The starting design is a nanobody directed at a helix-turn-helix domain-containing protein from Corynebacterium, with residues numbered sequentially along each chain.

Target: MQPKIIDADTGKELWTGADCADHIGVSYAAWRNYSANHRTPEHVAMILGRTRLWLADEVREWHANRPGSPHQLRK

Starting design: QVQLVESGGGLVQAGGSLRLSCAASGRTFSIISMGWFRQAPGKERDIVAAIEWETGKTYYADSVKGRFTISRDNAKNTVYLQMNSLKPEDTAVYYCNAYSLILDAGHLELSWGQGTQVTVSS

Computed backbone of the complex, before any changes:
């Protein structure tokens, strides 16, 4: 089981793009496309210059409030 | 918890150089990567450079490539940013961060420094 990622200043959980994709039930490639087209919450941090991190609670809230959004874009 | 202390900021003329340092301290942690971000007034905080701790592999934003160099001293848990050929556009608060395994807590942690001001005058 992968350990949680914690923001040290706030104590809030952070998610990778793969975590975000998994939560909303899409492929990682779909999440990247959504994010690149500004269709998701903004990422809040980056590690190694390439790994974007999102606030887990922002992604949860955004997904729960999406009007008519398909959640089955995987495969 | 990892504490990060930045130093080396200041005022410099365009074309000049500065070297930033960021030392990580605390007990029972293992660094995975460290990096530098910057935030200019009215702009978002952007990545500048990062280094993978075990391998020394580096990453740079396109806007600083060839001018800035990130390096590390493993024994001191310290990361450096050598900034050459500085431009007024480089003016920002520079933040160090670290991505670490907190050994006694068993979780990963993203830690931030307090920031150091870099001002480049023309």
């Amino acid at each position: 089981m992968q350990p949680k990622i914690i923001d040290a200043d706030t104590g809030k959980e952070l998610w990778t793009g793969a975590d975000c994709a998994d939560h909303i039930g899409v492929s990682y490639a779909a999440w990247r496309n959504y994010s690149a087209n500004h269709r998701t919450p903004e990422h809040v941090a980056m590690i190694l210059g390439r790994t974007r991190l999102w606030l887990a609670d922002e992604v949860r809230e955004w997904h729960a409030n999406r009007p008519g959004s398909p959640h089955q874009l995987r495969k | 918890q990892v504490q990060l202390v930045e130093s080396g900021g200041g005022l410099v003329q365009a074309g000049g150089s500065l070297r930033l340092s960021c030392a990580a301290s605390g007990r029972t942690f293992s660094i995975i990567s460290m990096g530098w971000f910057r935030q200019a007034p009215g702009k978002e905080r952007d990545i500048v450079a990062a280094i993978e701790w075990e391998t020394g592999k580096t990453y740079y934003a396109d806007s600083v490539k060839g001018r800035f160099t990130i390096s590390r001293d493993n024994a001191k848990n310290t990361v450096y940013l050598q900034m050459n050929s500085l431009k007024p556009e480089d003016t920002a608060v520079y933040y160090c961060n670290a991505y670490s395994l907190i050994l006694d807590a068993g979780h990963l942690e993203l830690s931030w420094g307090q920031g150091t001001q870099v001002t480049v005058s023309s």

The nanobody's CDR3 runs alongside the target's N-terminal strand. Binder L108 and L110 form backbone hydrogen bonds with target K4, I6 and A8, while the binder's Y99 lies against target I5 and I47. Nearby, binder S33, A50, E52 and Y59 gather around L48 in a target loop. Every structure and change in binding described here comes from computation, and none has been observed experimentally. Each mutant is built on the best design so far, the incumbent, and compared with it; all mutations are in the binder.

The mutant Y59→W, N97→W, H107→Y is predicted to bind more weakly. In the incumbent, Y59 in CDR2 rests on target L48 and R50 and hydrogen-bonds to the latter, N97 grazes target M46, and H107 lies against target I6. Three larger rings may crowd the interface, but the mutant cannot be placed reliably, and no one mutation can be blamed.

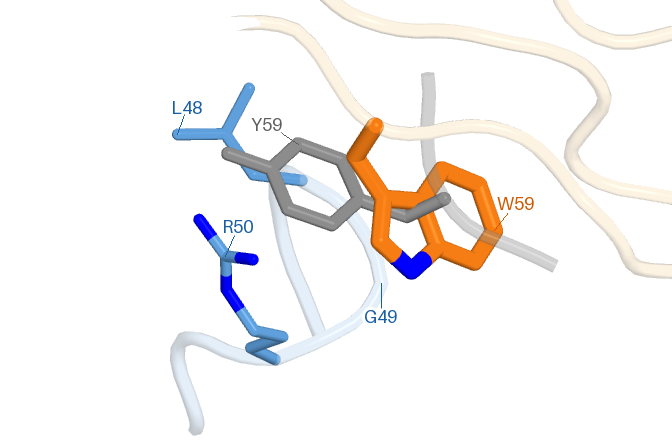
Y59→W beside target L48, G49 and R50, with the old side chain in gray, the new in orange and the target's residues in blue. The close-ups each come from a single predicted structure, whose polar contacts are dashed; the text follows the consensus of the predictions, so the two can differ.

With L108→F, predicted affinity is essentially unchanged. Phenylalanine covers target P3 and I5 as leucine does and keeps the backbone hydrogen bonds to K4 and I6. Either hydrophobic shape seems to suit this patch, and the starting design remains the incumbent.

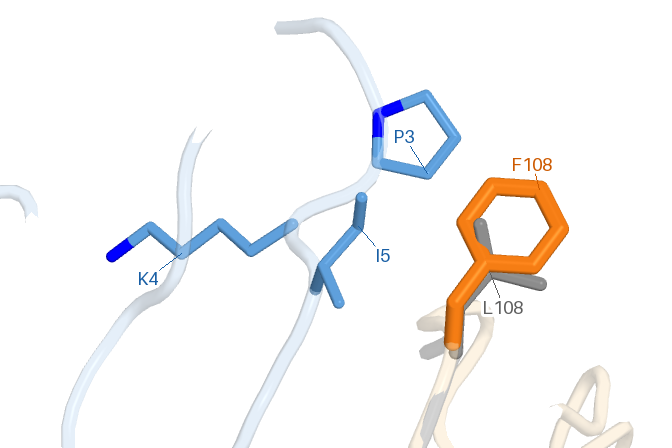
L108→F with target P3, K4 and I5.

Combining I51→P with H107→Y lowers predicted affinity. The binder's I51 only brushes target L48, but proline there could distort the strand leading into CDR2. Tyrosine might also fit target I6 less well than histidine. With no dependable pose, these possibilities cannot be separated.

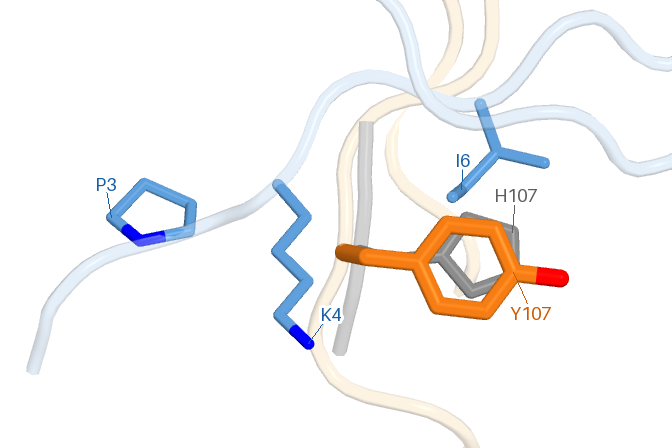
H107→Y near target P3, K4 and I6.

The CDR3 mutant E109→R, L110→F, S111→I is expected to bind more weakly. Originally, E109 leans on target A8, S111 just reaches it, and L110 contacts target L14 while pairing with the backbone of I6 and A8. The new arrangement is uncertain, though a ring at 110 could plausibly push the paired backbones apart.

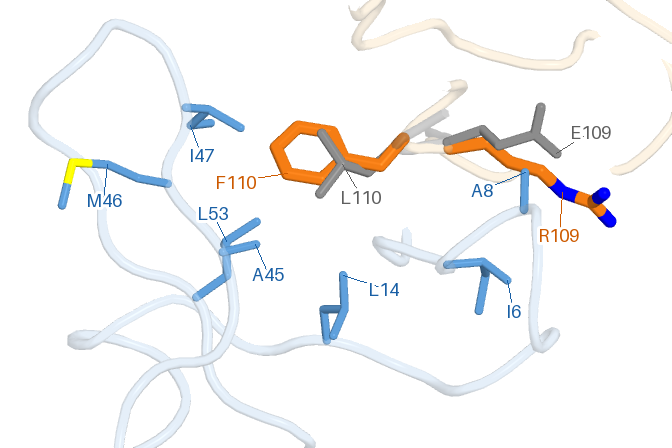
L110→F and E109→R among target I6, A8, L14, A45, M46, I47 and L53.

S33→E, in CDR1, decreases predicted affinity and leaves the binding mode unresolved. The small serine sits against target L48. In this background, a longer, charged side chain may not recover the cost of shedding water beside a leucine.

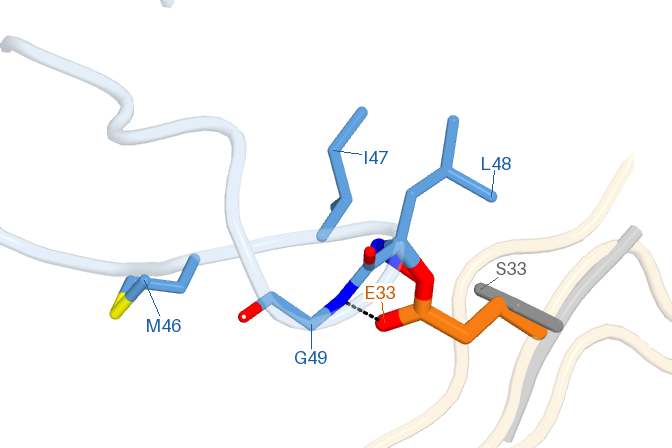
S33→E beside target M46, I47, L48 and G49.

For Y99→F, the prediction is weaker binding, without a trustworthy pose. Tyrosine lies on target I5 and I47, a surface that should also suit phenylalanine. Only the hydroxyl is removed, and it has no identified hydrogen bond to the target, so the contacts do not explain the result.

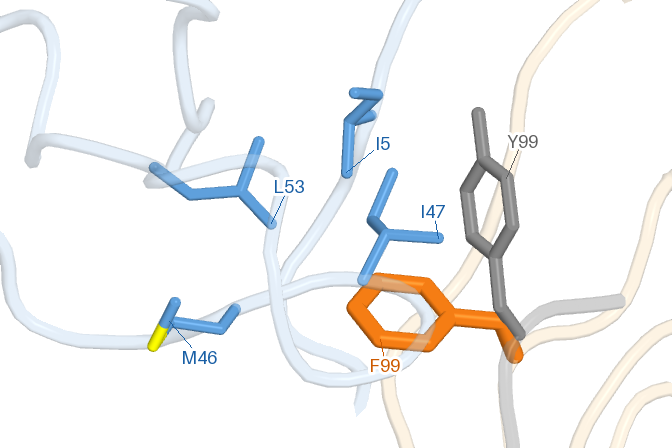
Y99→F with target I5, M46, I47 and L53.

Predicted affinity falls when Y99→R is paired with L108→Q. The original residues together cover target P3, I5 and I47. No convincing complex emerges, but charged and polar replacements are probably poor partners for this nonpolar surface.

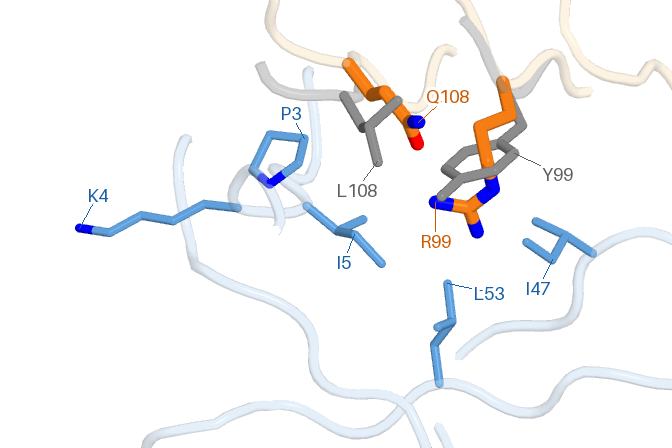
L108→Q and Y99→R, overlaid on the earlier design's pose, with target P3, K4, I5, I47 and L53.

A mutant carrying S33→W, A50→I and E109→K is predicted to bind more weakly. Binder S33 and A50 are small residues against target L48, and enlarging both may leave that leucine too little room. The charge reversal beside target A8 could also contribute, and the geometry is too uncertain to decide.

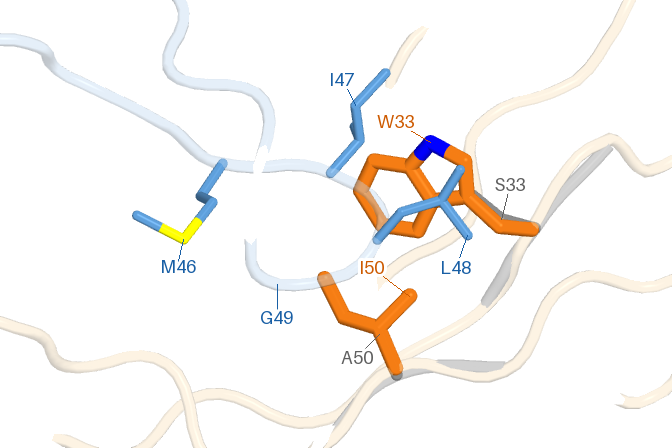
S33→W and A50→I, overlaid on the earlier design's pose, with target M46, I47, L48 and G49.

L108→E reduces predicted affinity. The mutant has no reliable placement, but it would present a carboxylate to target P3 and I5 where leucine offers hydrocarbon. Since phenylalanine is tolerated, the position appears to care more about hydrophobicity than exact shape.

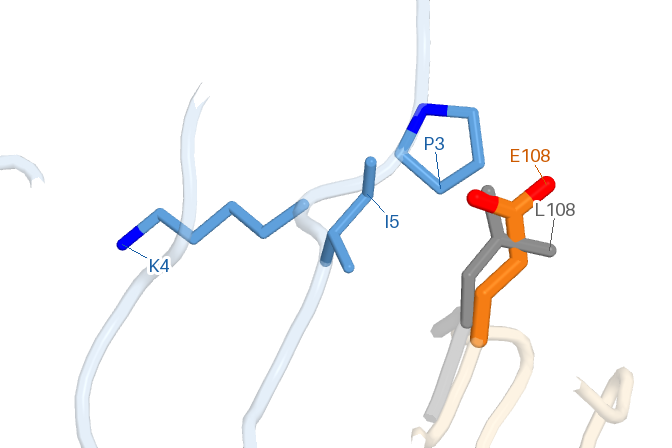
L108→E, overlaid on the earlier design's pose, with target P3, K4 and I5.

Together, Y99→M, L108→M and L110→K give weaker predicted binding. Flexible methionines replace the side chains on target I5, and a charge replaces the leucine against target L14. Any of these could loosen the hydrophobic contact, although the new contacts cannot be established.

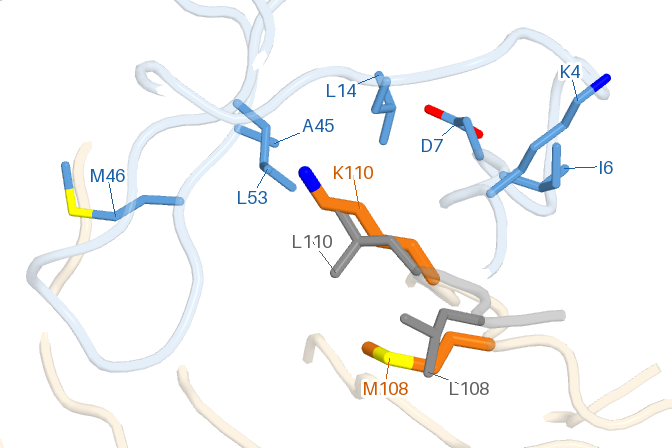
L108→M and L110→K, overlaid on the earlier design's pose, with target K4, I6, D7, L14, A45, M46 and L53.

With Y59→G and S111→H, predicted affinity decreases and the pose is again in doubt. Glycine removes the side chain that meets target L48 and R50. That seems a likelier cause than altering the marginal contact between S111 and target A8, but neither mutation is tested alone.

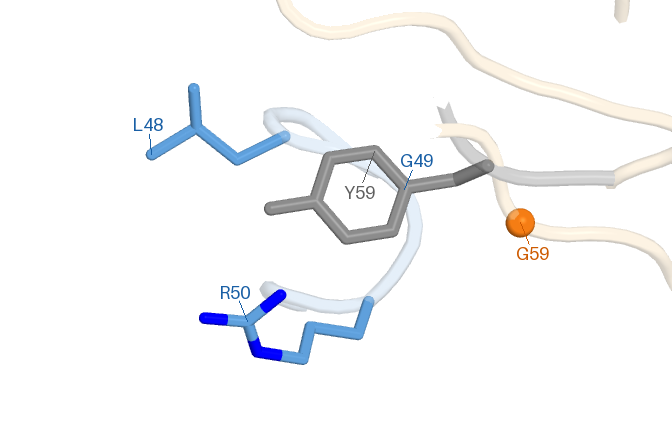
Y59→G with target L48, G49 and R50.

The pair N97→G and L108→M is also predicted to bind more weakly. Glycine gives up a faint contact with target M46 and may loosen the base of CDR3, while methionine may cover target P3 and I5 less snugly. No firm structure is available to check either idea.

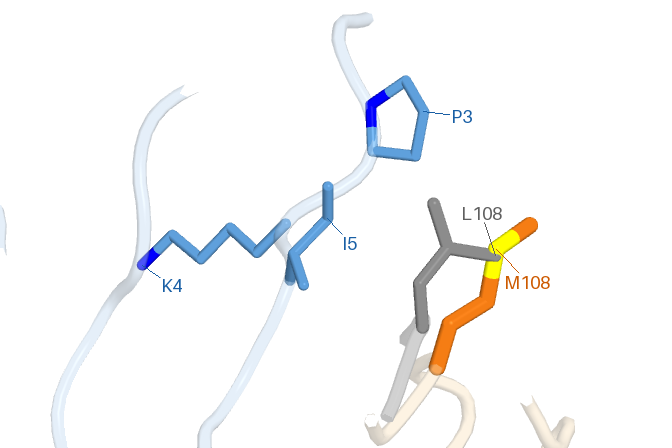
L108→M with target P3, K4 and I5.

The mutant S33→E, N97→R, L108→F is predicted to bind far more tightly and becomes the incumbent. E33 still touches target L48 and now hydrogen-bonds to the backbone of L48 and G49. R97 reaches the backbone of target M46, where asparagine barely made contact, and F108 keeps the leucine's interactions. Binder L110 gains contact with target I47. Meanwhile, the binder's I47 leaves target G49, its A50 leaves target L48, and its Y59 loses the hydrogen bond to target R50.

Alone, S33→E lowers predicted affinity and L108→F is neutral, which suggests that R97 matters, perhaps in partnership with E33. Their opposite charges could offset one another as both engage the target backbone. N97→R is never tested alone, however, so the gain belongs to the combination.

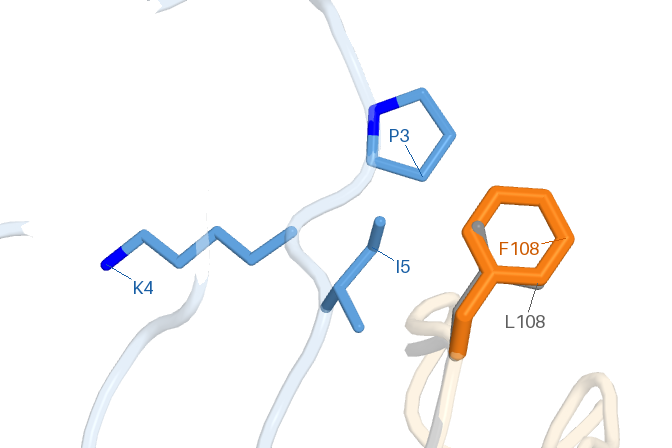
L108→F against target P3, K4 and I5.

On this new incumbent, R97→H with E109→T causes a large decrease in predicted affinity, and no credible pose remains. Histidine is shorter than arginine and mostly uncharged, so it may neither reach the backbone of target M46 nor balance binder E33. Threonine also alters the contact with target A8 and could share responsibility.

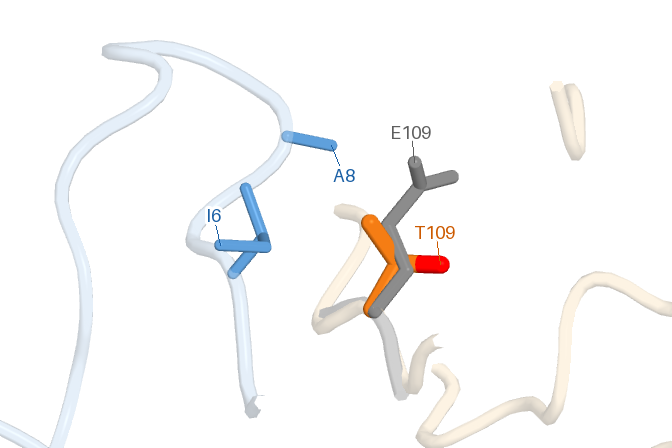
E109→T with target I6 and A8.

The mutant E52→D, F108→P is predicted to bind much more weakly. Aspartate shortens a side chain resting on target L48. Proline lacks the backbone NH that position 108 uses to pair with the target strand, and offers less cover for target P3 and I5. Disrupted pairing is a reasonable inference, though the mutant's placement is unsettled.

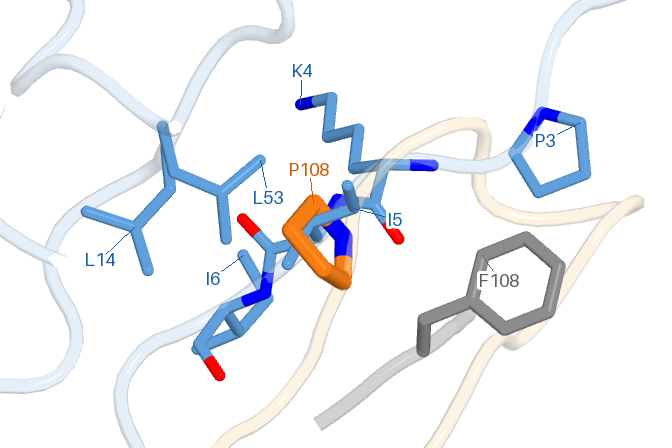
F108→P, overlaid on the earlier design's pose, with target P3, K4, I5, I6, L14 and L53.

L101→Y increases predicted affinity and is carried forward. The CDR3 leucine has no persistent contact with the target, whereas tyrosine just reaches target P3. Aromatic rings often sit well against proline, but so light a touch may not account for the whole gain.

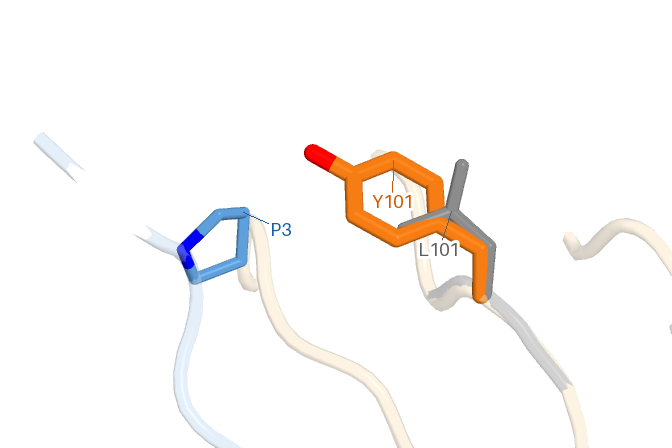
L101→Y near target P3.

With F108→L and S111→R, the design is predicted to bind more tightly, and both mutations enter the incumbent. The restored leucine keeps the same contacts with the target strand. R111 lies against target A8, which serine only skimmed, while binder Y59 loses contact with target L48. The earlier equivalence of leucine and phenylalanine points toward arginine as the contributor, though it is not isolated here. Its charge may suit the nearby target D7 and D9, but no salt bridge is identified.

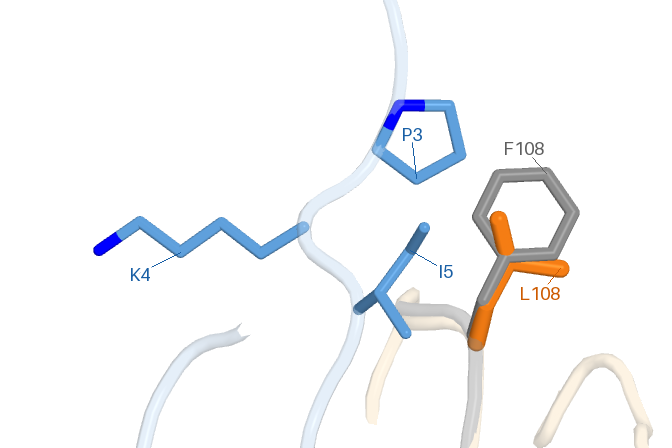
F108→L with target P3, K4 and I5.

Introducing E33→R and Y59→W sharply decreases predicted affinity. In the incumbent, E33 contacts target I47 and L48 and hydrogen-bonds to the backbone of L48 and G49, while Y59 rests on G49. Arginine cannot accept hydrogen bonds as glutamate does and may repel binder R97, and tryptophan may crowd the loop. Without a secure pose, both explanations remain tentative.

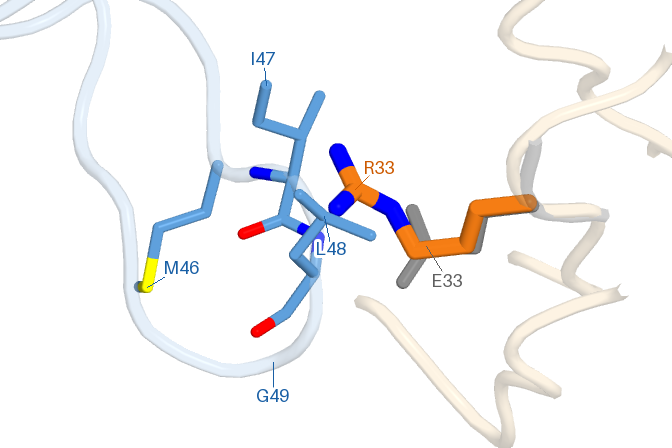
E33→R, overlaid on the earlier design's pose, with target M46, I47, L48 and G49.

The best design overall therefore carries S33→E, N97→R, L101→Y and S111→R. It is predicted to bind far more tightly than the starting design, although its modelled interface is only moderately certain.

Final design: QVQLVESGGGLVQAGGSLRLSCAASGRTFSIIEMGWFRQAPGKERDIVAAIEWETGKTYYADSVKGRFTISRDNAKNTVYLQMNSLKPEDTAVYYCRAYSYILDAGHLELRWGQGTQVTVSS

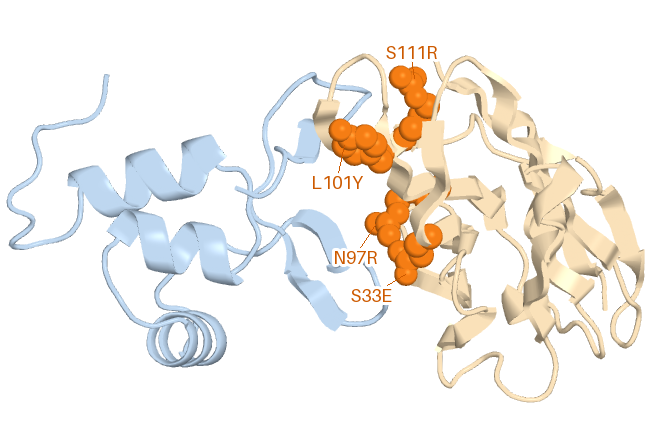
The whole final complex, with the target in pale blue, the binder in pale orange and the side chains that differ from the start as orange spheres.

The predictions favor a binder that pairs its CDR3 backbone with target K4, I6 and A8 through positions 108 and 110, and covers the adjoining nonpolar surface. That means leucine or phenylalanine at 108 on target P3 and I5, leucine at 110 on L14 and I47, and tyrosine at 99 on I47 and L48. Tyrosine at 101 adds contact with target P3, and arginine at 111 appears to suit the area around A8. Along target M46 to G49, they favor glutamate at 33 together with arginine at 97, both hydrogen-bonding to backbone.

They disfavor glutamate at 108, phenylalanine at 99, and glutamate at 33 as a lone change. On the less direct evidence of combined mutations, they also argue against proline in the paired strand, charge at 99 or 110, and added bulk around target L48.